The binder covers a surface of the molybdopterin synthase sulfur carrier subunit from Actinomycetes that runs from a few strands, past the start of a helix, to the glycine-tipped tail. It is a nanobody with three binding loops, CDR1 to CDR3, numbered sequentially along its chain. All structures and binding effects here are computed, and only experiments could confirm them.

Target: MAASVTVRYFAGARAAAGVETETRDAGTLDELVGQIVETHGERLEKVLTACSFLVDGTQTRDRSLALAPGAVVDVLPPFAGG

Starting binder: QVQLQESGGGLVQAGGSLRLSCAASGILSSNNIWAWYRQTPGKQRERIAIINSLRRTHYVDSVKGRFTISRDDAKNTMYLQMNSLIPEDTAVYYCNLLQDYGLRLYEFWGRGTQVTVSS

Modelled complex:
């Protein structure tokens, strides 16, 4: 079952997607990734290979993760330290 | 550059409360993520609470219901209200900030503040 989720893009992922936030209907992280690649294109697809995700604060690289209705997914490129 | 400064740690009796603060100096982006971590000797640093800019929060099970993370964006400050403290909460508590600087995502750490819960 698909769930309404909020996607938020950070740093280079935001630049590649061309938007800061959006809403999608997806039941898993893998489904969500497929949708956003389809919508935003190859530049985002390339950036995503290095990204991790926060699903309501839980960090994961496991794209099979189920998404609950109302989840917030943060798309996080690799960090730089200060 | 952002610098983080924790305050509010100390010694408290079991069952007591403490409020930790972490103030950031410098300019913060609107799209940032704050977290509290803690570390006991011999163990890996553990993220115990996280809050994003939409104020969505997550807690590890060991603190859920007892600790509350919050943020005051006007003051560039994050808080951790710690209630019903137990000796197992004894640790160094670290402030963590993920800051979006356009093309790069930067991670900042505070120096840590000791919390000691006596029985």
């Amino acid at each position: 079952m698909a769930a309404s989720v909020t996607v938020r893009y950070f740093a280079g992922a935001r630049a590649a997607a061309g938007v800061e936030t959006e809403t999608r209907d997806a039941g898993t992280l893998d489904e969500l990734v497929g949708q956003i690649v389809e919508t935003h294109g190859e530049r985002l697809e390339k950036v995503l290979t290095a990204c991790s995700f926060l699903v309501d604060g839980t960090q994961t690289r496991d794209r099979s993760l189920a998404l609950a209705p109302g989840a917030v997914v943060d798309v996080l490129p690799p960090f730089a330290g200060g | 550059q952002v610098q983080l400064q924790e305050s509010g740690g100390g010694l408290v009796q079991a069952g007591g409360s403490l409020r930790l603060s972490c103030a950031a100096s410098g300019i913060l982006s609107s799209n940032n993520i704050w977290a509290w971590y803690r570390q006991t000797p011999g163990k890996q640093r553990e993220r115990i609470a996280i809050i994003n800019s939409l104020r969505r929060t997550h807690y590890v099970d060991s603190v859920k219901g007892r600790f509350t993370i919050s943020r005051d964006d006007a003051k560039n400050t994050m808080y951790l209200q710690m209630n019903s403290l137990i000796p197992e909460d004894t640790a160094v508590y670290y402030c963590n900030l993920l800051q979006d600087y356009g093309l790069r995502l930067y991670e900042f750490w505070g120096r840590g503040t000791q919390v000691t819960v006596s029985s």

At the start, CDR1 lies against the target's R8 and F10, while CDR2 reaches R8, D56, G57 and V72. CDR3 runs from F10 and R14 to the tail around F79 and A80. Every change below is made in the binder, on the best design so far.

## Positions 33 and 54

Does the I33->L, L54->F mutant bind more tightly than the starting design? No, predicted binding is weaker, so the start is kept. Originally I33 rests against the target's F10, and the binder's L54 against the target's R8. The mutant cannot be placed reliably, so its contacts are unknown. A differently branched chain or a bulky ring may fit poorly here.

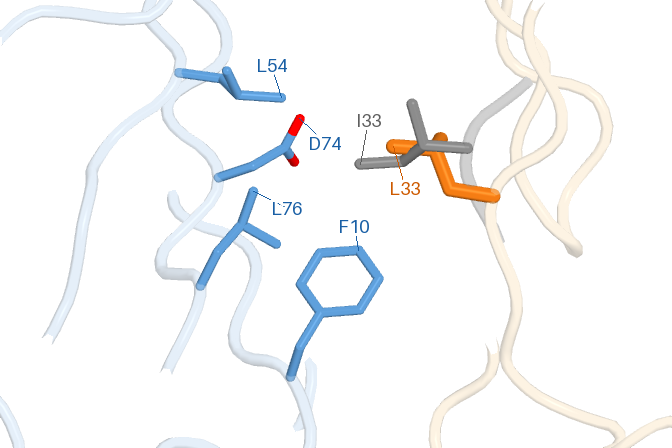
I33->L near the target's F10, L54, D74 and L76, with the old side chain gray, the new one orange and target residues blue. Each close-up shows one of several predicted models, with close polar atoms joined by dashes; a bond that most other predictions lack is treated as absent in the text.

## Positions 50 and 100

Do I50->W and D100->L strengthen, weaken or preserve binding? They weaken it, by this estimate, and are dropped. I50 lies against the target's G57, while D100 forms a salt bridge with the target's R14 and a hydrogen bond to its A11 backbone. No dependable pose emerges, but leucine's side chain can make neither bond, and tryptophan may be too large.

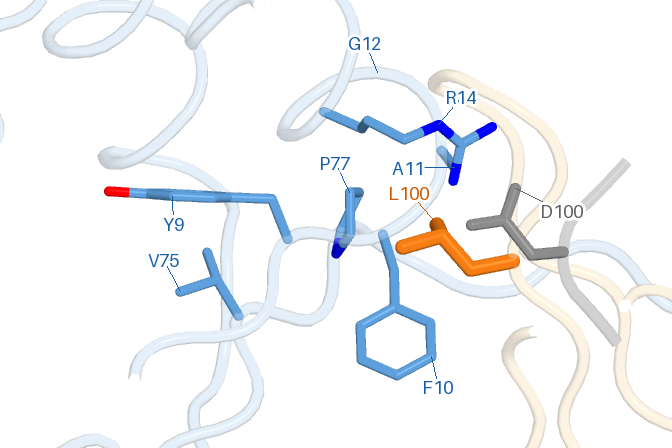
D100->L, laid onto the earlier design's pose, near the target's F10, A11 and R14.

## Positions 53 and 106

Is S53->T with Y106->F a gain or a loss? Seemingly a gain in computed binding, making this the best design so far. T53 keeps serine's hydrogen bond to the target's R8, while F106 only grazes the tail where tyrosine lay against A80 and G81. The benefit may arise elsewhere: the binder's S30 and N31 gain hydrogen bonds to the target's E20 and Y9 backbone, and L105 reaches its P77.

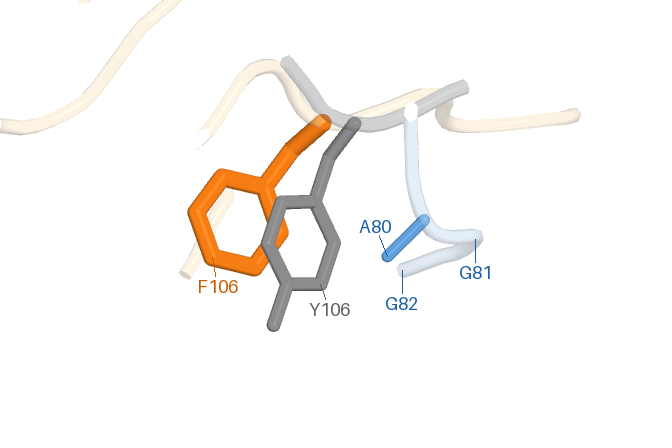
Y106->F beside the target's A80, G81 and G82.

## Positions 32 and 106

Do N32->G and F106->I leave binding intact? No, they are predicted to impair it, and neither is kept. Position 32 loses its light touch on the target's R8 and F10, and position 106 leaves the tail to brush the target's R43. The binder's S30 and N31 lose their hydrogen bonds, perhaps because a flexible glycine loosens CDR1.

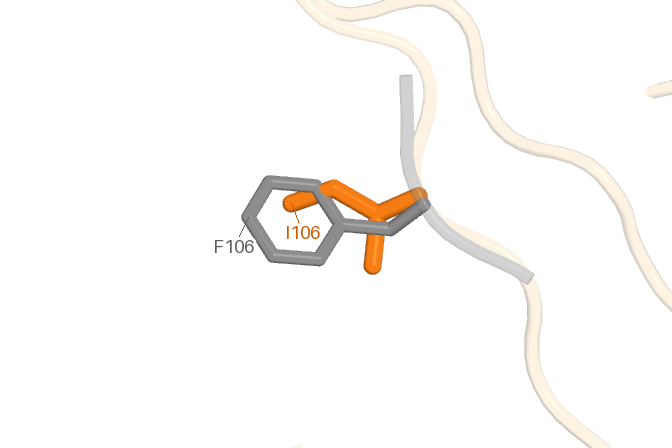
F106->I, with the old binder laid onto the new pose and no target residue close enough to draw.

## Positions 52 and 106

Is the N52->T, F106->Y mutant worth pursuing? Yes, it is predicted to bind far better and becomes the best design so far. The restored tyrosine settles against the target's A80. Position 52 leaves the target's R8 and lightly touches its L54, G57 and D74. T53 now leans on R8 instead of hydrogen bonding to it, and the binder's R56 and H58 gain close contact with the target's D56 and T58. Although S30's bond to the target's E20 and I33's contact with its D74 disappear, CDR2 seems better seated. Neither change can take the credit alone.

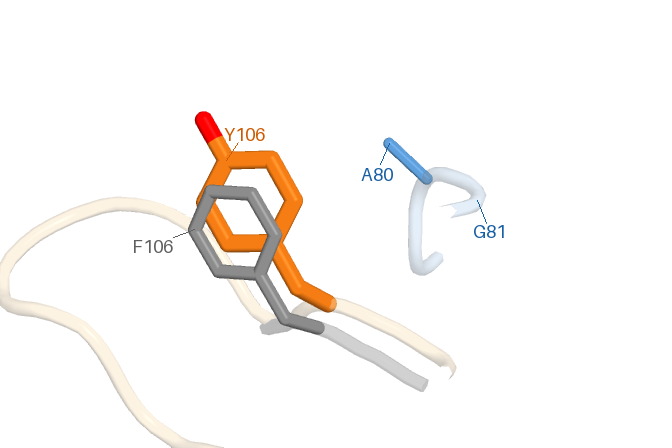
F106->Y beside the target's A80 and G81.

## Positions 55 and 107

Do R55->G and E107->Q leave the target bound more firmly? No, less firmly in the model, so both are discarded. Position 55 makes no lasting contact either way. Q107 still touches the target's F79 but lacks E107's backbone hydrogen bonds to A80 and G82. The binder's R47 and I50 also lose hold of the target's Q59 and L54, suggesting a wider shift.

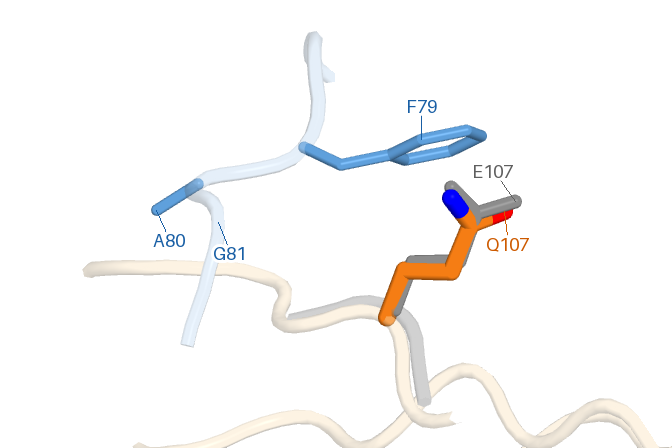
E107->Q near the target's F79, A80 and G81.

## Positions 58 and 101

Does the H58->N, Y101->S mutant bind more tightly? Yes, according to the prediction, and both changes are carried forward. N58 keeps histidine's contacts with the target's G57 and T58 and adds a hydrogen bond to T58, a natural partner for an amide. Position 101 has no lasting contact before or after. The new bond is a tempting explanation, but this pair cannot establish it.

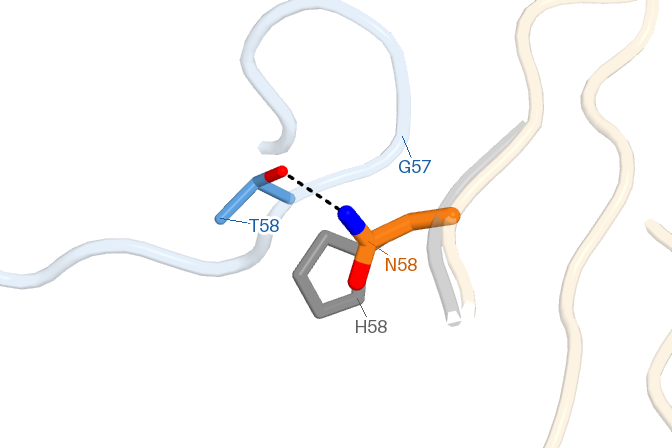
H58->N beside the target's G57 and T58.

## Positions 33 and 100

What is the best estimate for I33->F with D100->S? They greatly weaken predicted binding and are dropped. I33 has been nestling against the target's F10 and L76, with D100 bonded to its A11 and R14. The mutant has no trustworthy pose. A ring may crowd the hydrophobic patch, and serine, though polar, lacks the charge for a salt bridge.

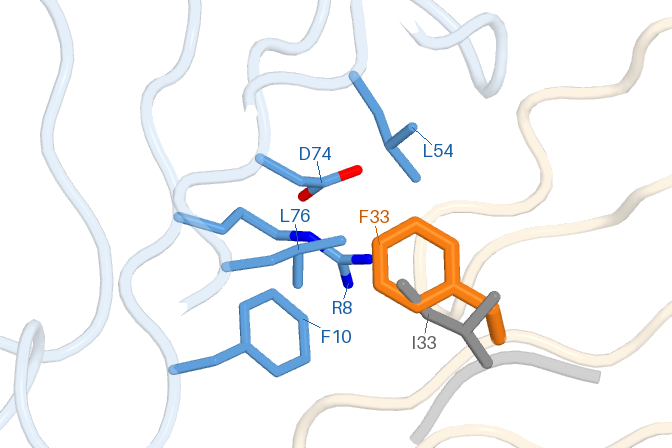
I33->F among the target's R8, F10, L54, D74 and L76.

## Positions 98 and 108

Is L98->I with F108->H a gain or a loss? Seemingly a wash in the model, so the best design so far stands. Isoleucine covers the target's F79 as leucine does, while histidine gives up phenylalanine's contact with G82. E107 loses its backbone bonds to the tail and N58 loosens against the target's T58, but R104 and L105 gain contact with its A80 and P77, possibly compensating.

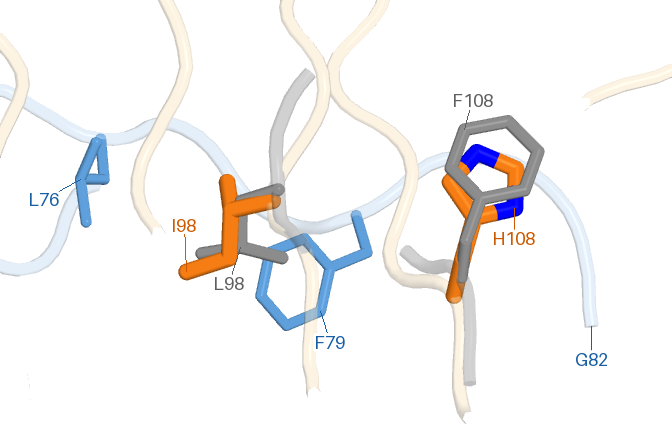
L98->I and F108->H near the target's L76, F79 and G82.

## Positions 54 and 105

Do L54->V and L105->A leave binding intact? No, they severely impair computed binding and are left behind. V54 still touches the target's V72 but no longer R8. A105 keeps the contact with the target's F79 and the backbone bond to A80, yet loses F10 and L76. Both side chains are shorter, probably leaving hydrophobic surface uncovered.

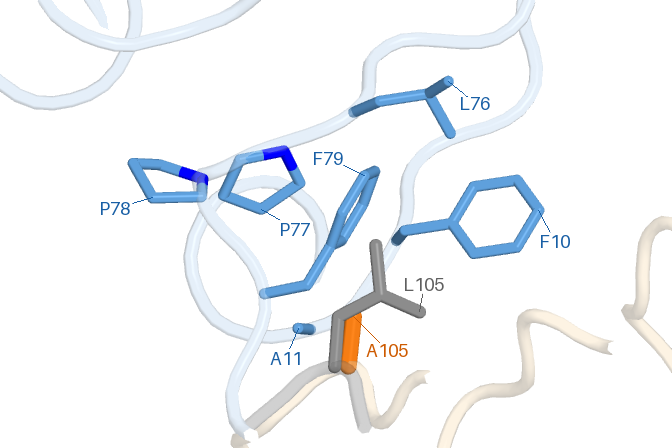
L105->A near the target's F10, L76 and F79.

## Positions 31 and 57

Is the N31->G, T57->F mutant worth pursuing? No, it is expected to bind far worse. N31 hydrogen bonds to the target's R8 and Y9 backbone and rests on F10, whereas glycine merely skims F10. Position 57 only brushes the target's D56 either way. T52 gains a backbone bond to R8, but the binder's L54, R56 and N58 each lose some contact, so both loops may contribute.

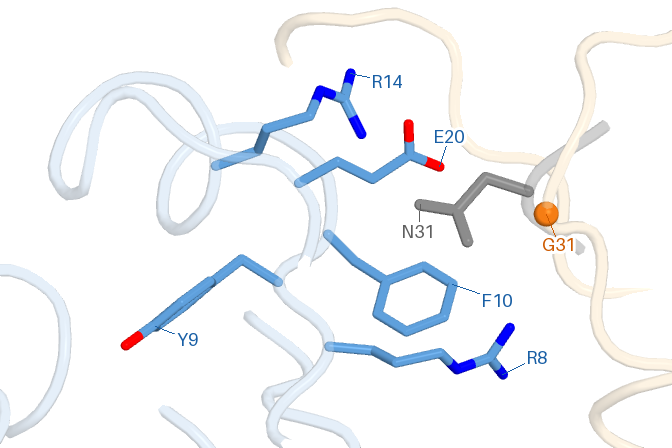
N31->G near the target's R8, Y9 and F10.

## Positions 58 and 103

Do N58->H and L103->D leave the target bound more firmly? No, about as firmly in the model, and neither is adopted. This time histidine also hydrogen bonds to the target's T58, so that bond does not require asparagine. Position 103 only skirts the target's A11 and G12 with either residue, which may be why it accommodates a charge.

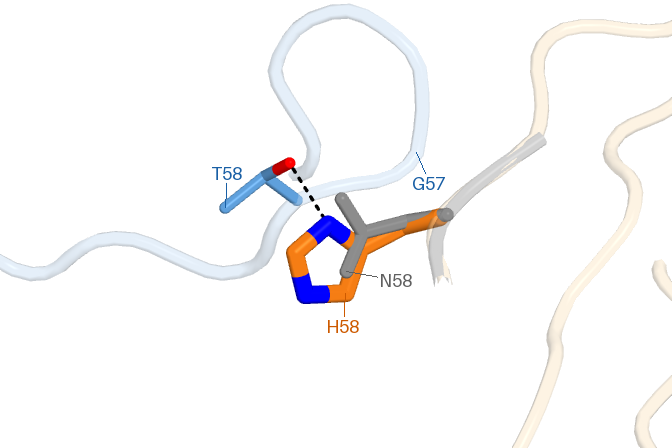
N58->H beside the target's G57 and T58.

## Positions 104 and 105

Does the R104->E, L105->F mutant bind more tightly? No, predicted binding is far weaker, and it is set aside. E104 moves closer to the target's A80, F105 adds P77 to leucine's contacts, and N31 reaches the target's E20. However, E107 loses its backbone bonds to A80 and G82, and F108 loses G82. The larger ring or the reversed charge may displace the tail.

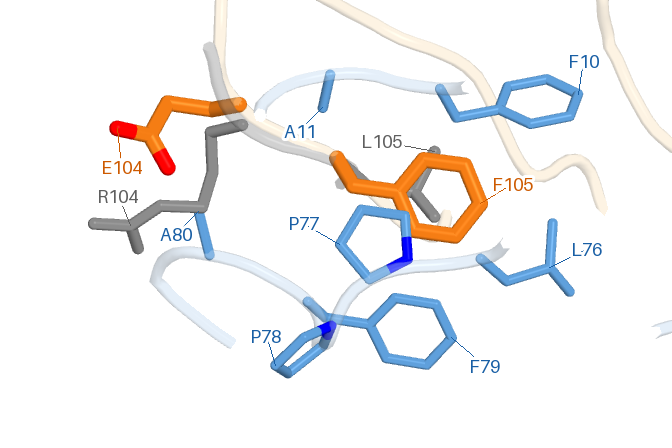
L105->F and R104->E near the target's F10, L76, P77, F79 and A80.

## Positions 52 and 54

Do T52->S and L54->F strengthen, weaken or preserve binding? They weaken it sharply, by this estimate, and are dropped. T52 lightly touches the target's L54, G57 and D74, while the binder's L54 lies against R8 and V72. As in the first mutant carrying F54, no reliable pose is found. That casts suspicion on the ring, though it is never tested alone.

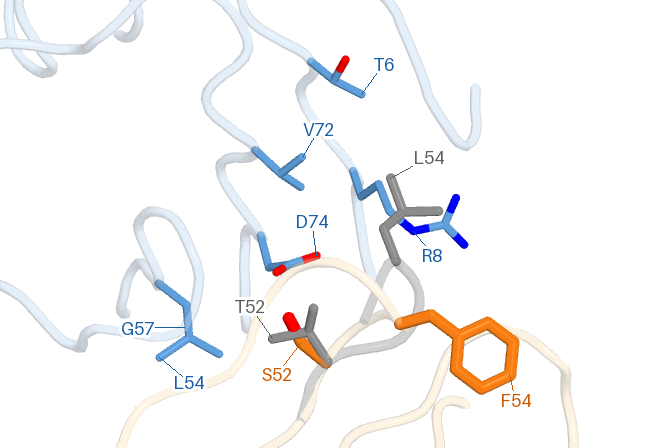
L54->F and T52->S, laid onto the earlier design's pose, near the target's R8, L54, G57, V72 and D74.

## Positions 103 and 107

Is L103->I with E107->D a gain or a loss? Seemingly a large loss in computed binding, so neither is kept. I103 gains a backbone bond to the target's G12, and L105 reaches its P77. D107 keeps glutamate's contact with the target's F79 and both backbone bonds to the tail. These contacts do not explain the result.

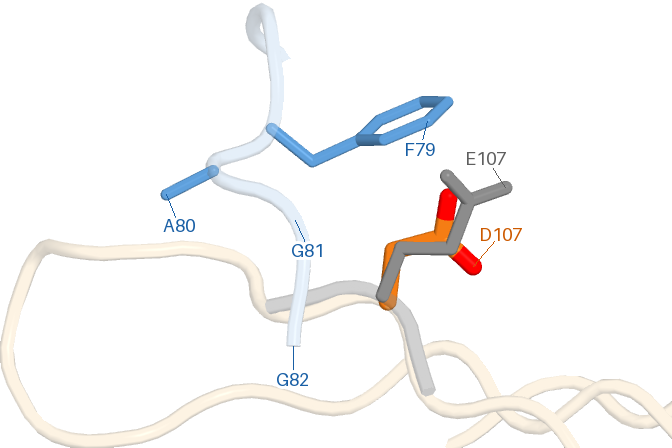
E107->D beside the target's F79, A80, G81 and G82.

## Positions 102 and 105

Do G102->L and L105->W leave binding intact? No, they are predicted to impair it greatly and are discarded. G102 bonds through its backbone to the target's R14, and L105 fits against its F10, L76 and F79. The mutant's pose is uncertain. Leucine may restrict a bend that glycine allows, and tryptophan may overfill the space at 105.

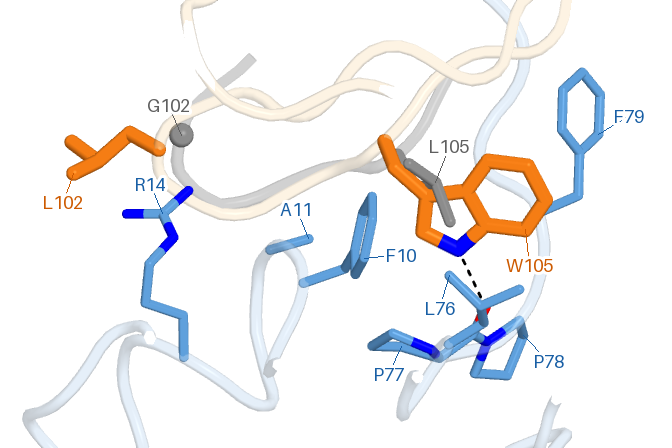
L105->W and G102->L near the target's F10, R14, L76 and F79.

## Positions 53 and 99

Is the T53->S, Q99->D mutant worth pursuing? No, it binds worse in the model. Serine trades threonine's close fit against the target's R8 for a hydrogen bond, while position 99 has no lasting contact either way. Threonine's methyl group may be worth more than that bond, though the added charge at 99 could also matter.

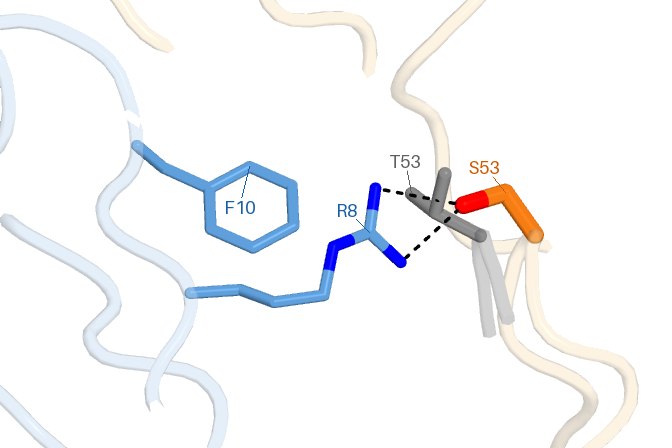
T53->S beside the target's R8 and F10.

## Positions 53 and 104

Do T53->S and R104->G leave the target bound more firmly? No, far less firmly by prediction, so the best design so far remains. S53 again hydrogen bonds to the target's R8. G104, like arginine, only grazes its A11 and A80, but L105 loses the target's F10 and E107 loses both backbone bonds to the tail. R104 may help hold CDR3 in shape.

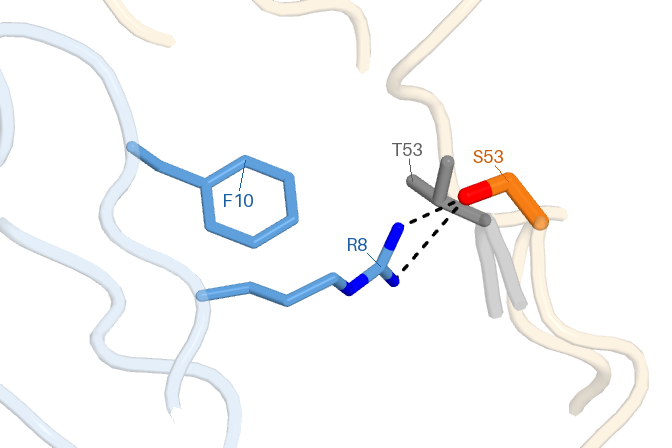
T53->S near the target's R8 and F10.

## What the predictions favor

The best design overall carries N52->T, S53->T, H58->N and Y101->S, with tyrosine restored at 106. It is predicted to bind far better than the start, with a confidently modelled interface.

Final binder: QVQLQESGGGLVQAGGSLRLSCAASGILSSNNIWAWYRQTPGKQRERIAIITTLRRTNYVDSVKGRFTISRDDAKNTMYLQMNSLIPEDTAVYYCNLLQDSGLRLYEFWGRGTQVTVSS

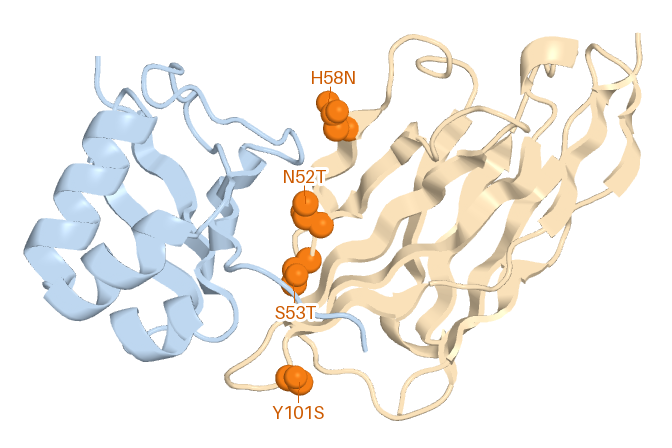
The final complex, with the target pale blue, the binder pale orange and side chains that differ from the start as orange spheres.

Because the changes come in pairs, preferences at single positions remain inferences. Against the target's hydrophobic F10, L76 and F79, the predictions favor medium-sized aliphatic side chains: isoleucine at binder position 33, leucine at 105, and leucine or isoleucine at 98. Around the target's R8 and V72, they favor threonine at 53 and leucine at 54, with threonine nearby at 52.

Polar contacts surround this patch. The binder's N31 bonds to the target's R8 and Y9, D100 and G102 hold its R14, and R56 pairs with its D56. Either asparagine or histidine at 58 can bond to the target's T58. Along the tail, the favored arrangement has Y106 against A80 and backbone bonds from the binder's L105 and E107.

The predictions argue against aromatic rings at 33, 54 and 105, shorter side chains at 54 and 105, and removing the charge at 100. They also favor leaving N31, R104 and E107 in place, even though R104 itself makes little contact with the target.